User: A phenylalanine on a strand lies among the helices and loops of this site, on a SnoaL-like domain-containing protein from Zygosaccharomyces.

Target: MSFPINLPFLSDREAIEDVIYRCMLSVDAADEKLFDSSLLPNATIEFNGSEVSGIQNIRRALFEKISKLDCTHHVSNIRINSSGNTASVTASVLAQHYREGEGNISNTQSLLSGGLNFFEVAKDDIDDLWRVKSWKVKTIWSEGDPTIVS

Starting 85-residue minibinder: GEEEDMSESEREEEREEKKEELLEQMQKAIQKAEEEAEQILEEARENGGDDDEDAENDLAVVDFRLQFKLGYFKQLYKKEYEEDQ

Folding the sequences together gives this model.
Amino acid sequence: MSFPINLPFLSDREAIEDVIYRCMLSVDAADEKLFDSSLLPNATIEFNGSEVSGIQNIRRALFEKISKLDCTHHVSNIRINSSGNTASVTASVLAQHYREGEGNISNTQSLLSGGLNFFEVAKDDIDDLWRVKSWKVKTIWSEGDPTIVS
Amino acid sequence: GEEEDMSESEREEEREEKKEELLEQMQKAIQKAEEEAEQILEEARENGGDDDEDAENDLAVVDFRLQFKLGYFKQLYKKEYEEDQ
């Protein structure tokens, strides 16, 4: 299934929220086009002080690994500080992960995590679509089998 | 049935086993990342160092994946440690 990239009639605030949702849904649905629409070509992602730069590196390091899982990422507590064509966004993310195909199997292993996510986003002049410029993840807690995200 | 509640000594043993398993998984992840990094550097050397940007990108991905995995292992290890207190 593929999600639409452009949604009509969004306010500026709703359009900024939409890029966060595109990030999460792209992984959950393994939707490569939606993933490509969510980040600038030179976007960065940081985890525990380690950073990768470039959408293709982020694809290899994160998207290709996590999107194969039976997983969902749930975003809440979104706060937006915008100025012109840029914004800083903070949010909470709750994510449940099962190994591929195991999401409908009782008593299987899972990894549940909760964390803070920090985004810098920008409206791309090419098509007026908001995209992630930088993405920082701080996991606060987790429970279960961490080998699932290996 | 005959099943009884676990004693505090048995609970302590289980926590120690979990801590050792987590440490082993962390050590394996580190070793695998070191092996991958060595392969990347060896290939760059064989290519005369002309692919330094590609090697830098590959090394960054290896390190990021390691830190991503270690983040969960460390957090779960800390949880088991606090339960021992």

How do they meet?

Advisor: Mostly through the binder's second helix, whose Phe64 and Phe68 touch that phenylalanine, target Phe47. All structures and binding effects here come from a predictive model, not from experiments. Each candidate is compared with the template, the best design so far.

User: What do V61Y and L76H do?

Advisor: They bring a large predicted loss. Binder Val61 touches target Asn57 and Ala61, and binder Leu76 touches target Pro146. The candidate has no reliable pose, so crowding by tyrosine is only a guess.

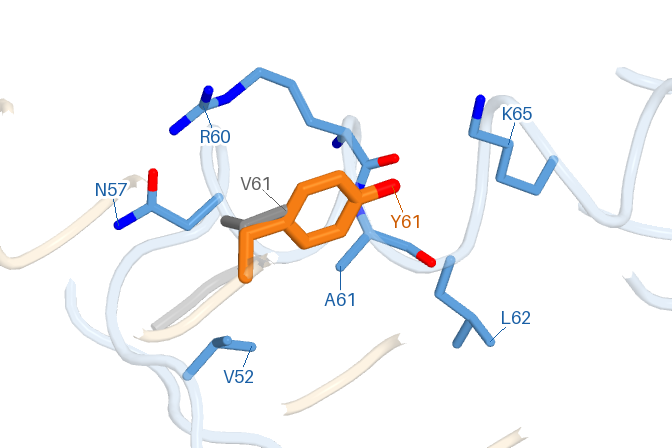
V61Y, overlaid on the template's pose near target Asn57 and Ala61, with the old side chain gray, the new orange and target residues blue. Only one of the repeated predictions is pictured each time, with dashes for its possible hydrogen bonds; some don't hold up in repeat predictions, and the text doesn't count them.

User: And F64L, R65Q and F73H?

Advisor: They are predicted to be tolerated, and the template stays. Binder Leu64 loses target Phe47 but keeps Ile45 and Val52, perhaps preserving enough hydrophobic contact. Binder Gln65 hydrogen-bonds to the target's Ala61 backbone, while binder His73 keeps target Pro146 but not Thr147.

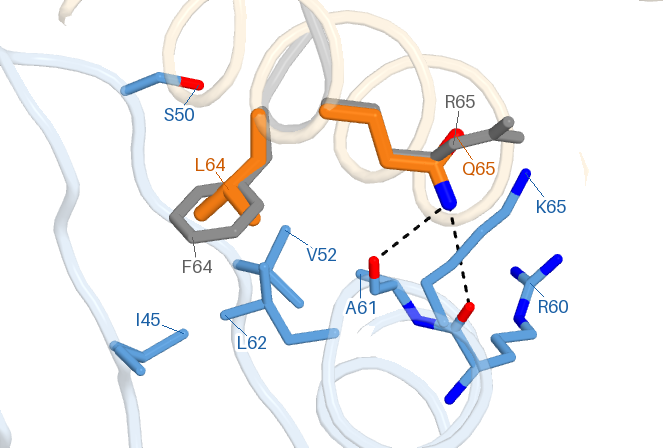
F64L and R65Q beside target Ile45, Val52 and Ala61.

User: What about N57S, F68L and K79Y?

Advisor: Predicted affinity falls. Binder Ser57 gains a hydrogen bond to target Asn57, but the smaller Leu68 no longer reaches target Leu62 or Ile66. Uncharged binder Tyr79 gives up the salt bridge to target Glu143. Either loss could matter.

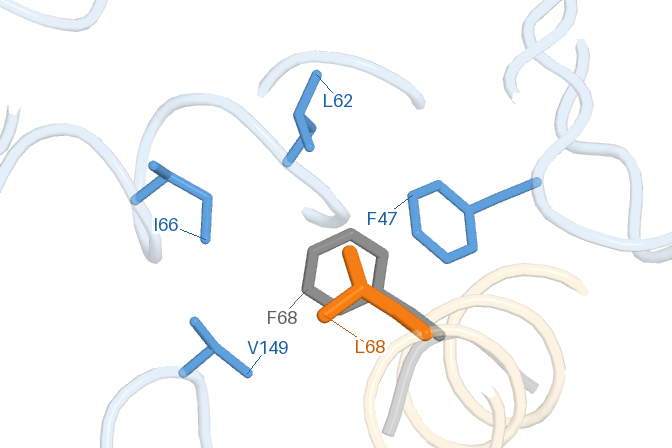
F68L among target Phe47, Leu62, Ile66 and Val149.

User: Suppose the edits are A60P, F64H and F73M.

Advisor: The calculation strongly disfavors them and finds no dependable pose. Proline may distort the binder's helix, and histidine is more polar than the Phe64 that rests on target Ile45, Phe47 and Val52. Methionine removes the ring beside target Pro146, so blame cannot be assigned.

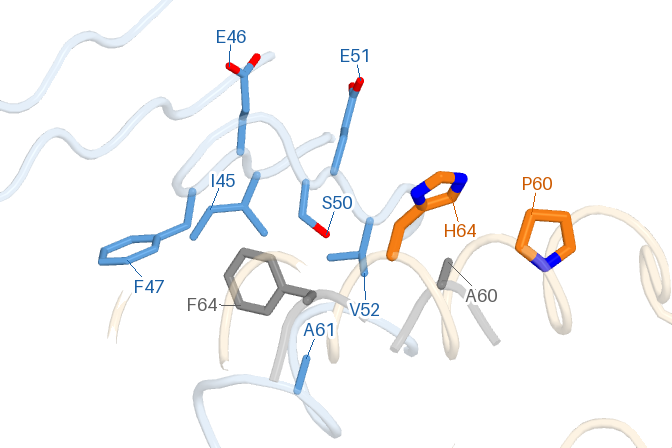
F64H and A60P, overlaid on the template's pose near target Ile45, Phe47 and Glu51.

User: How do N57D and L76V fare?

Advisor: This pair is predicted to bind more tightly and becomes the template. Binder Asp57 still touches target Asn57. The shorter Val76 keeps target Pro146 and adds Ser142, while binder Leu22 now reaches Pro146 too. A closer fit may explain the gain, though neither edit is isolated.

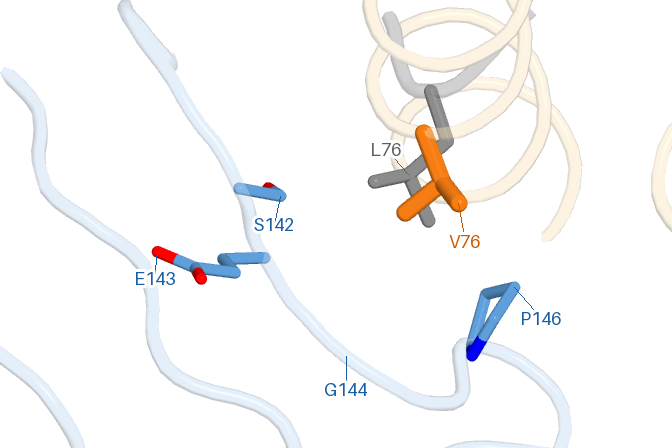
L76V beside target Ser142 and Pro146.

User: What happens with D63K and F73Y?

Advisor: Predicted affinity holds level, so the template is kept. Binder Lys63 loses aspartate's hydrogen bond to target Ser50. Binder Tyr73 retains the ring contacts with target Pro146 and Thr147 and adds a hydrogen bond to Ser150, possibly compensating.

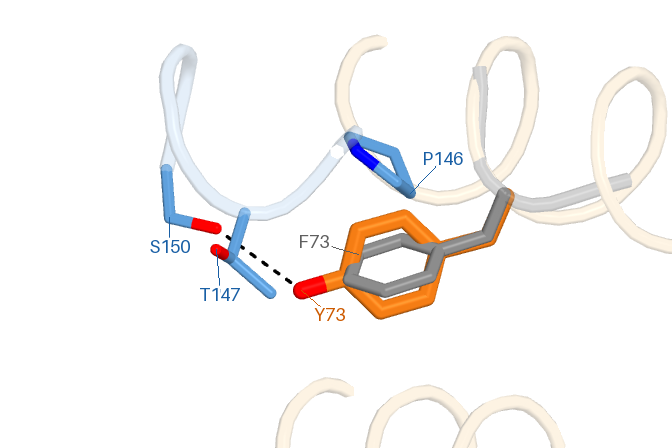
F73Y with target Pro146, Thr147 and Ser150.

User: And F64Y with Y72D?

Advisor: That candidate is predicted to bind more weakly. Binder Tyr64 keeps much of phenylalanine's packing. Binder Asp72 hydrogen-bonds to target Ser113 and Ser142 but leaves Phe47, Thr139 and Val149. Placing a charge beside target Leu111 may cost more than those bonds return.

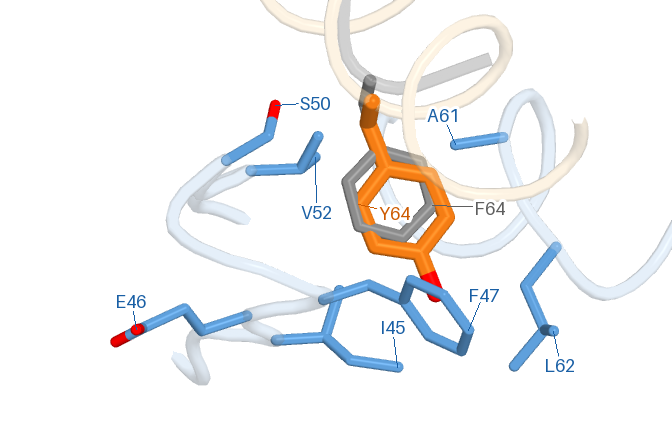
F64Y against target Ile45, Phe47 and Val52.

User: What comes of Q25V, F64N and V76I?

Advisor: They are predicted to be very damaging. Small, polar Asn64 on the binder keeps only target Val52, abandoning Ile45 and Phe47, which is a plausible cause. Binder Val25 still meets target Thr147, while Ile76 keeps target Pro146 but loses Ser142.

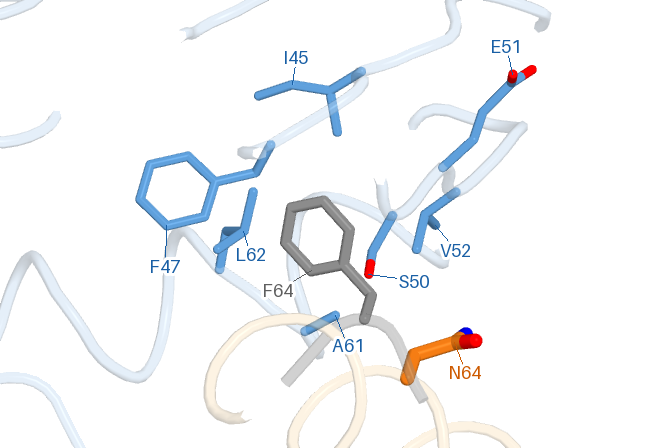
F64N near target Ile45, Phe47 and Val52.

User: How about D58N, A60V and F73K?

Advisor: Predicted affinity falls sharply, and no trustworthy pose emerges. The edits remove the charge pairing binder Asp58 with target Arg60, enlarge binder Ala60 near target Val52, and replace the ring on target Pro146 with a charged chain. Any could contribute.

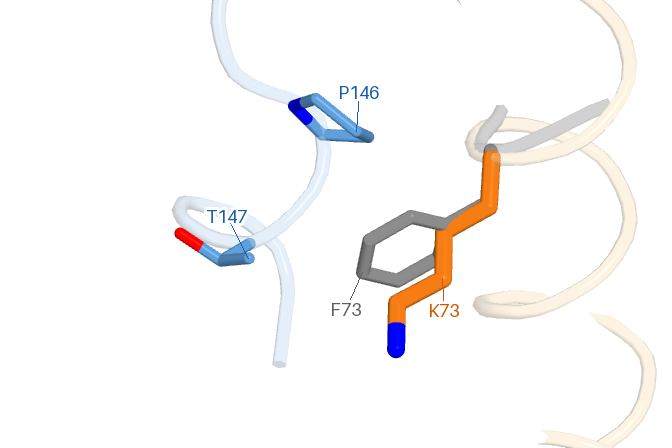
F73K with target Pro146 and Thr147.

User: What of V61I, Q75N and K79R?

Advisor: The calculation favors them, and all three enter the template. Binder Ile61 extends to target Val52. The shorter Asn75 keeps hydrogen bonds to target Thr139 and Ser142, while binder Arg79 preserves the salt bridge to target Glu143 and also lies against it. These similar side chains may simply fit better together.

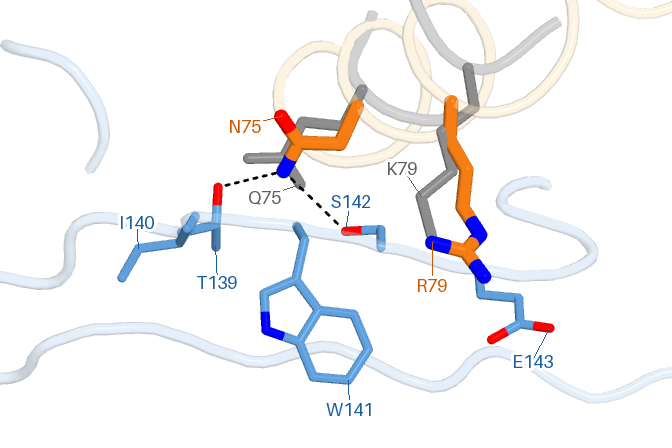
Q75N and K79R along target Thr139, Trp141, Ser142 and Glu143.

User: And G71R with R79F?

Advisor: The result is a large predicted loss. Where glycine only grazes the target, binder Arg71 presses on target Phe47 and Asn48. Binder Phe79 makes no lasting contact, and although binder Lys78 takes over the Glu143 salt bridge, the first helix loses target Pro146 and Thr147. The binder may have shifted.

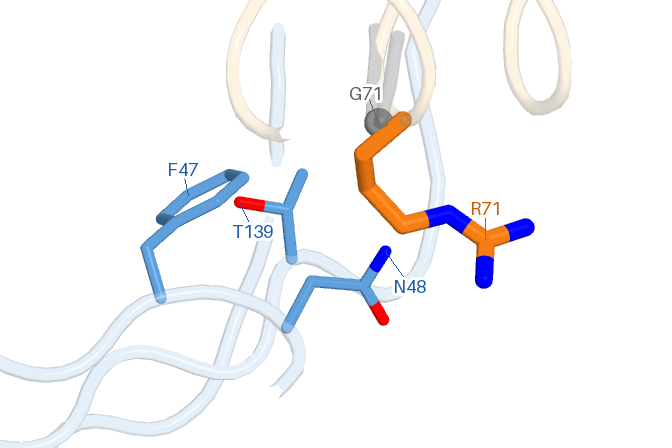
G71R near target Phe47, Asn48 and Thr139.

User: What do E35A, K69A and Y72M give?

Advisor: They give a predicted gain and are carried into the template. Binder Met72 touches target Leu111, Ser113, Thr139 and Val149, as tyrosine does. Binder Ala69 still meets target Ser150, and Ala35 stays clear of the interface. Flexible, nonpolar methionine may suit its patch, but the contacts do not explain the gain.

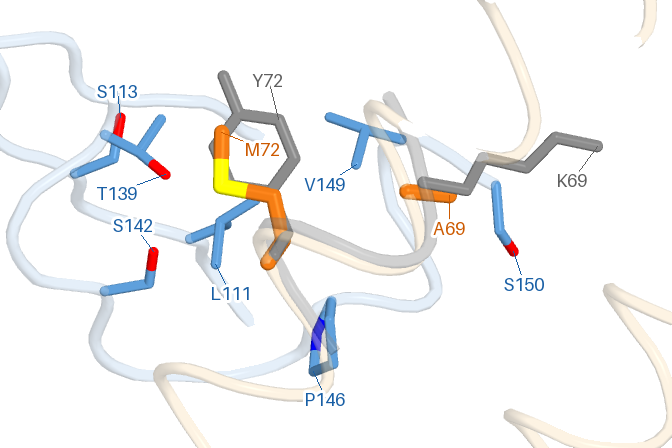
Y72M and K69A with target Leu111, Val149 and Ser150.

User: Consider E14R, R65Q and F68M.

Advisor: The calculation sees little difference, leaving the template in place. Binder Met68 keeps target Phe47, trading Val149 for Lys65 and Ile66. Binder Gln65 retains arginine's hydrogen bond to the target's Arg60 backbone and adds one to Ala61. Binder Arg14 has no stable contact.

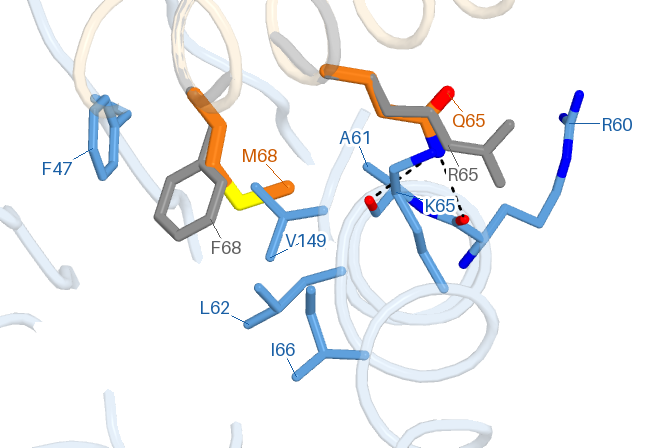
F68M and R65Q with target Phe47, Arg60, Ala61 and Ile66.

User: And R65Q with G49K?

Advisor: They are predicted to be tolerated, without replacing the template. Binder Lys49 sits in a loop off the interface. Gln65 again bonds to the backbone of target Arg60 and Ala61, suggesting that arginine's charge is dispensable.

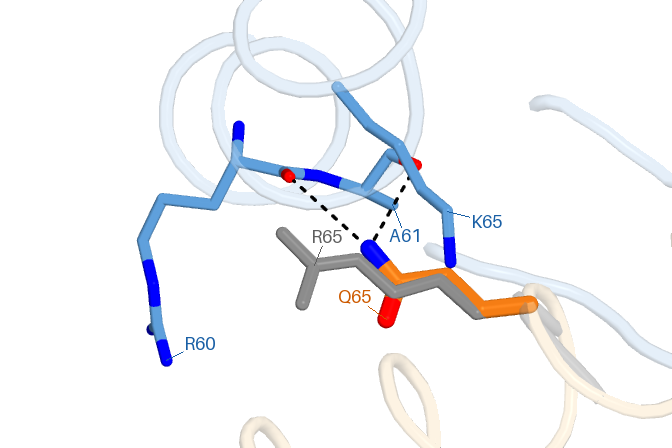
R65Q beside target Arg60, Ala61 and Lys65.

User: What about D51G, D57N and G71Q?

Advisor: Predicted binding is about the same, and the template stands. Binder Gln71 lies on target Phe47 and hydrogen-bonds to Asn48, so this position has room for a side chain. Binder Asn57 loses aspartate's hydrogen bond to target Asn57, and Gly51 remains out of contact.

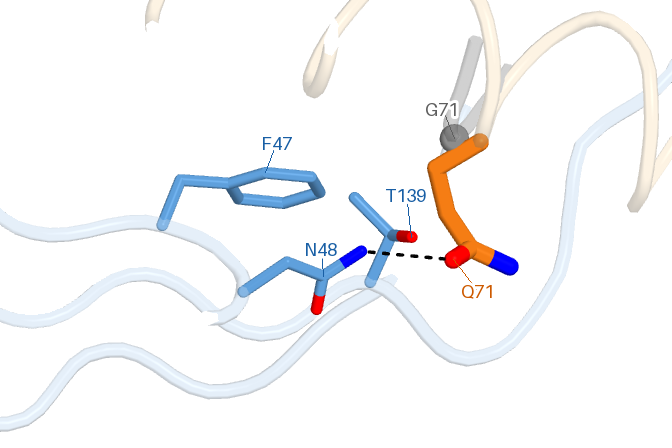
G71Q near target Phe47 and Asn48.

User: How do E4A, E12K and R65Q compare?

Advisor: There is no clear predicted gain or loss, so none is kept. Binder positions 4 and 12 have no steady hold on the target before or after, and Gln65 repeats its backbone hydrogen bonds.

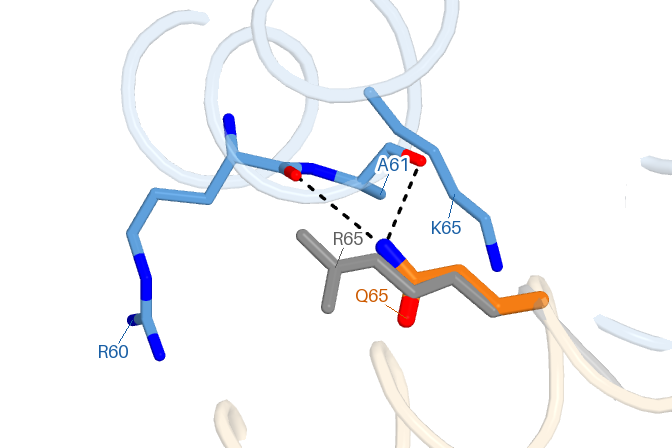
R65Q with target Arg60 and Ala61.

User: And D58S, A60V and N75R?

Advisor: The calculation heavily disfavors them. Binder Ser58 reduces the salt bridge with target Arg60 to a hydrogen bond. Binder Arg75 bonds to the backbone of target Thr139 and Ile140, replacing asparagine's bonds to Thr139 and Ser142. Val60 only brushes the target, yet binder Phe64 loses its backbone bond to target Ser50, hinting at a displaced helix.

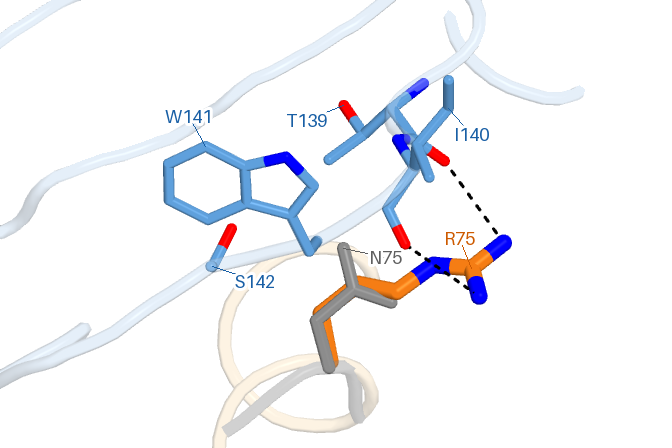
N75R along target Thr139, Ile140, Trp141 and Ser142.

User: Which design is best overall?

Advisor: The template carrying E35A, N57D, V61I, K69A, Y72M, Q75N, V76 from L76V, and K79R. It is predicted to bind much more tightly than the start, with a confidently modelled interface.

Final sequence: GEEEDMSESEREEEREEKKEELLEQMQKAIQKAEAEAEQILEEARENGGDDDEDAEDDLAIVDFRLQFALGMFKNVYKREYEEDQ

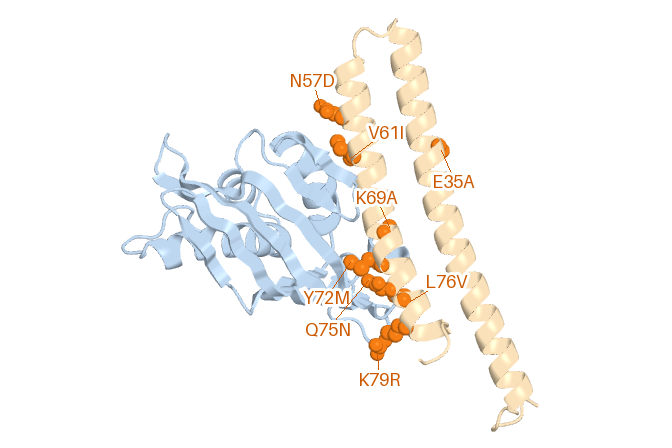
The final complex, with the target pale blue, the binder pale orange and side chains that differ from the start as orange spheres.

User: What does this target want from a binder?

Advisor: The predictions favor a helix with a hydrophobic center: Phe64 and Phe68 around target Phe47, and Met72 against target Leu111 and Val149. Leucine at 64 and methionine at 68 are tolerated. Beside these, they favor compact, branched Ile61 and Val76, and a ring at binder position 73 on target Pro146.

At the edges, they favor binder Asp58 facing target Arg60, a positive residue at 79 facing target Glu143, and Asn75 bonding to target Thr139 and Ser142.

The features to avoid are polar replacements at binder position 64, a negative charge at 72, proline or valine in place of Ala60, and loss of the charge at 58 or 79. Each appears only in disfavored candidates, though always alongside other edits, so its individual cost is uncertain.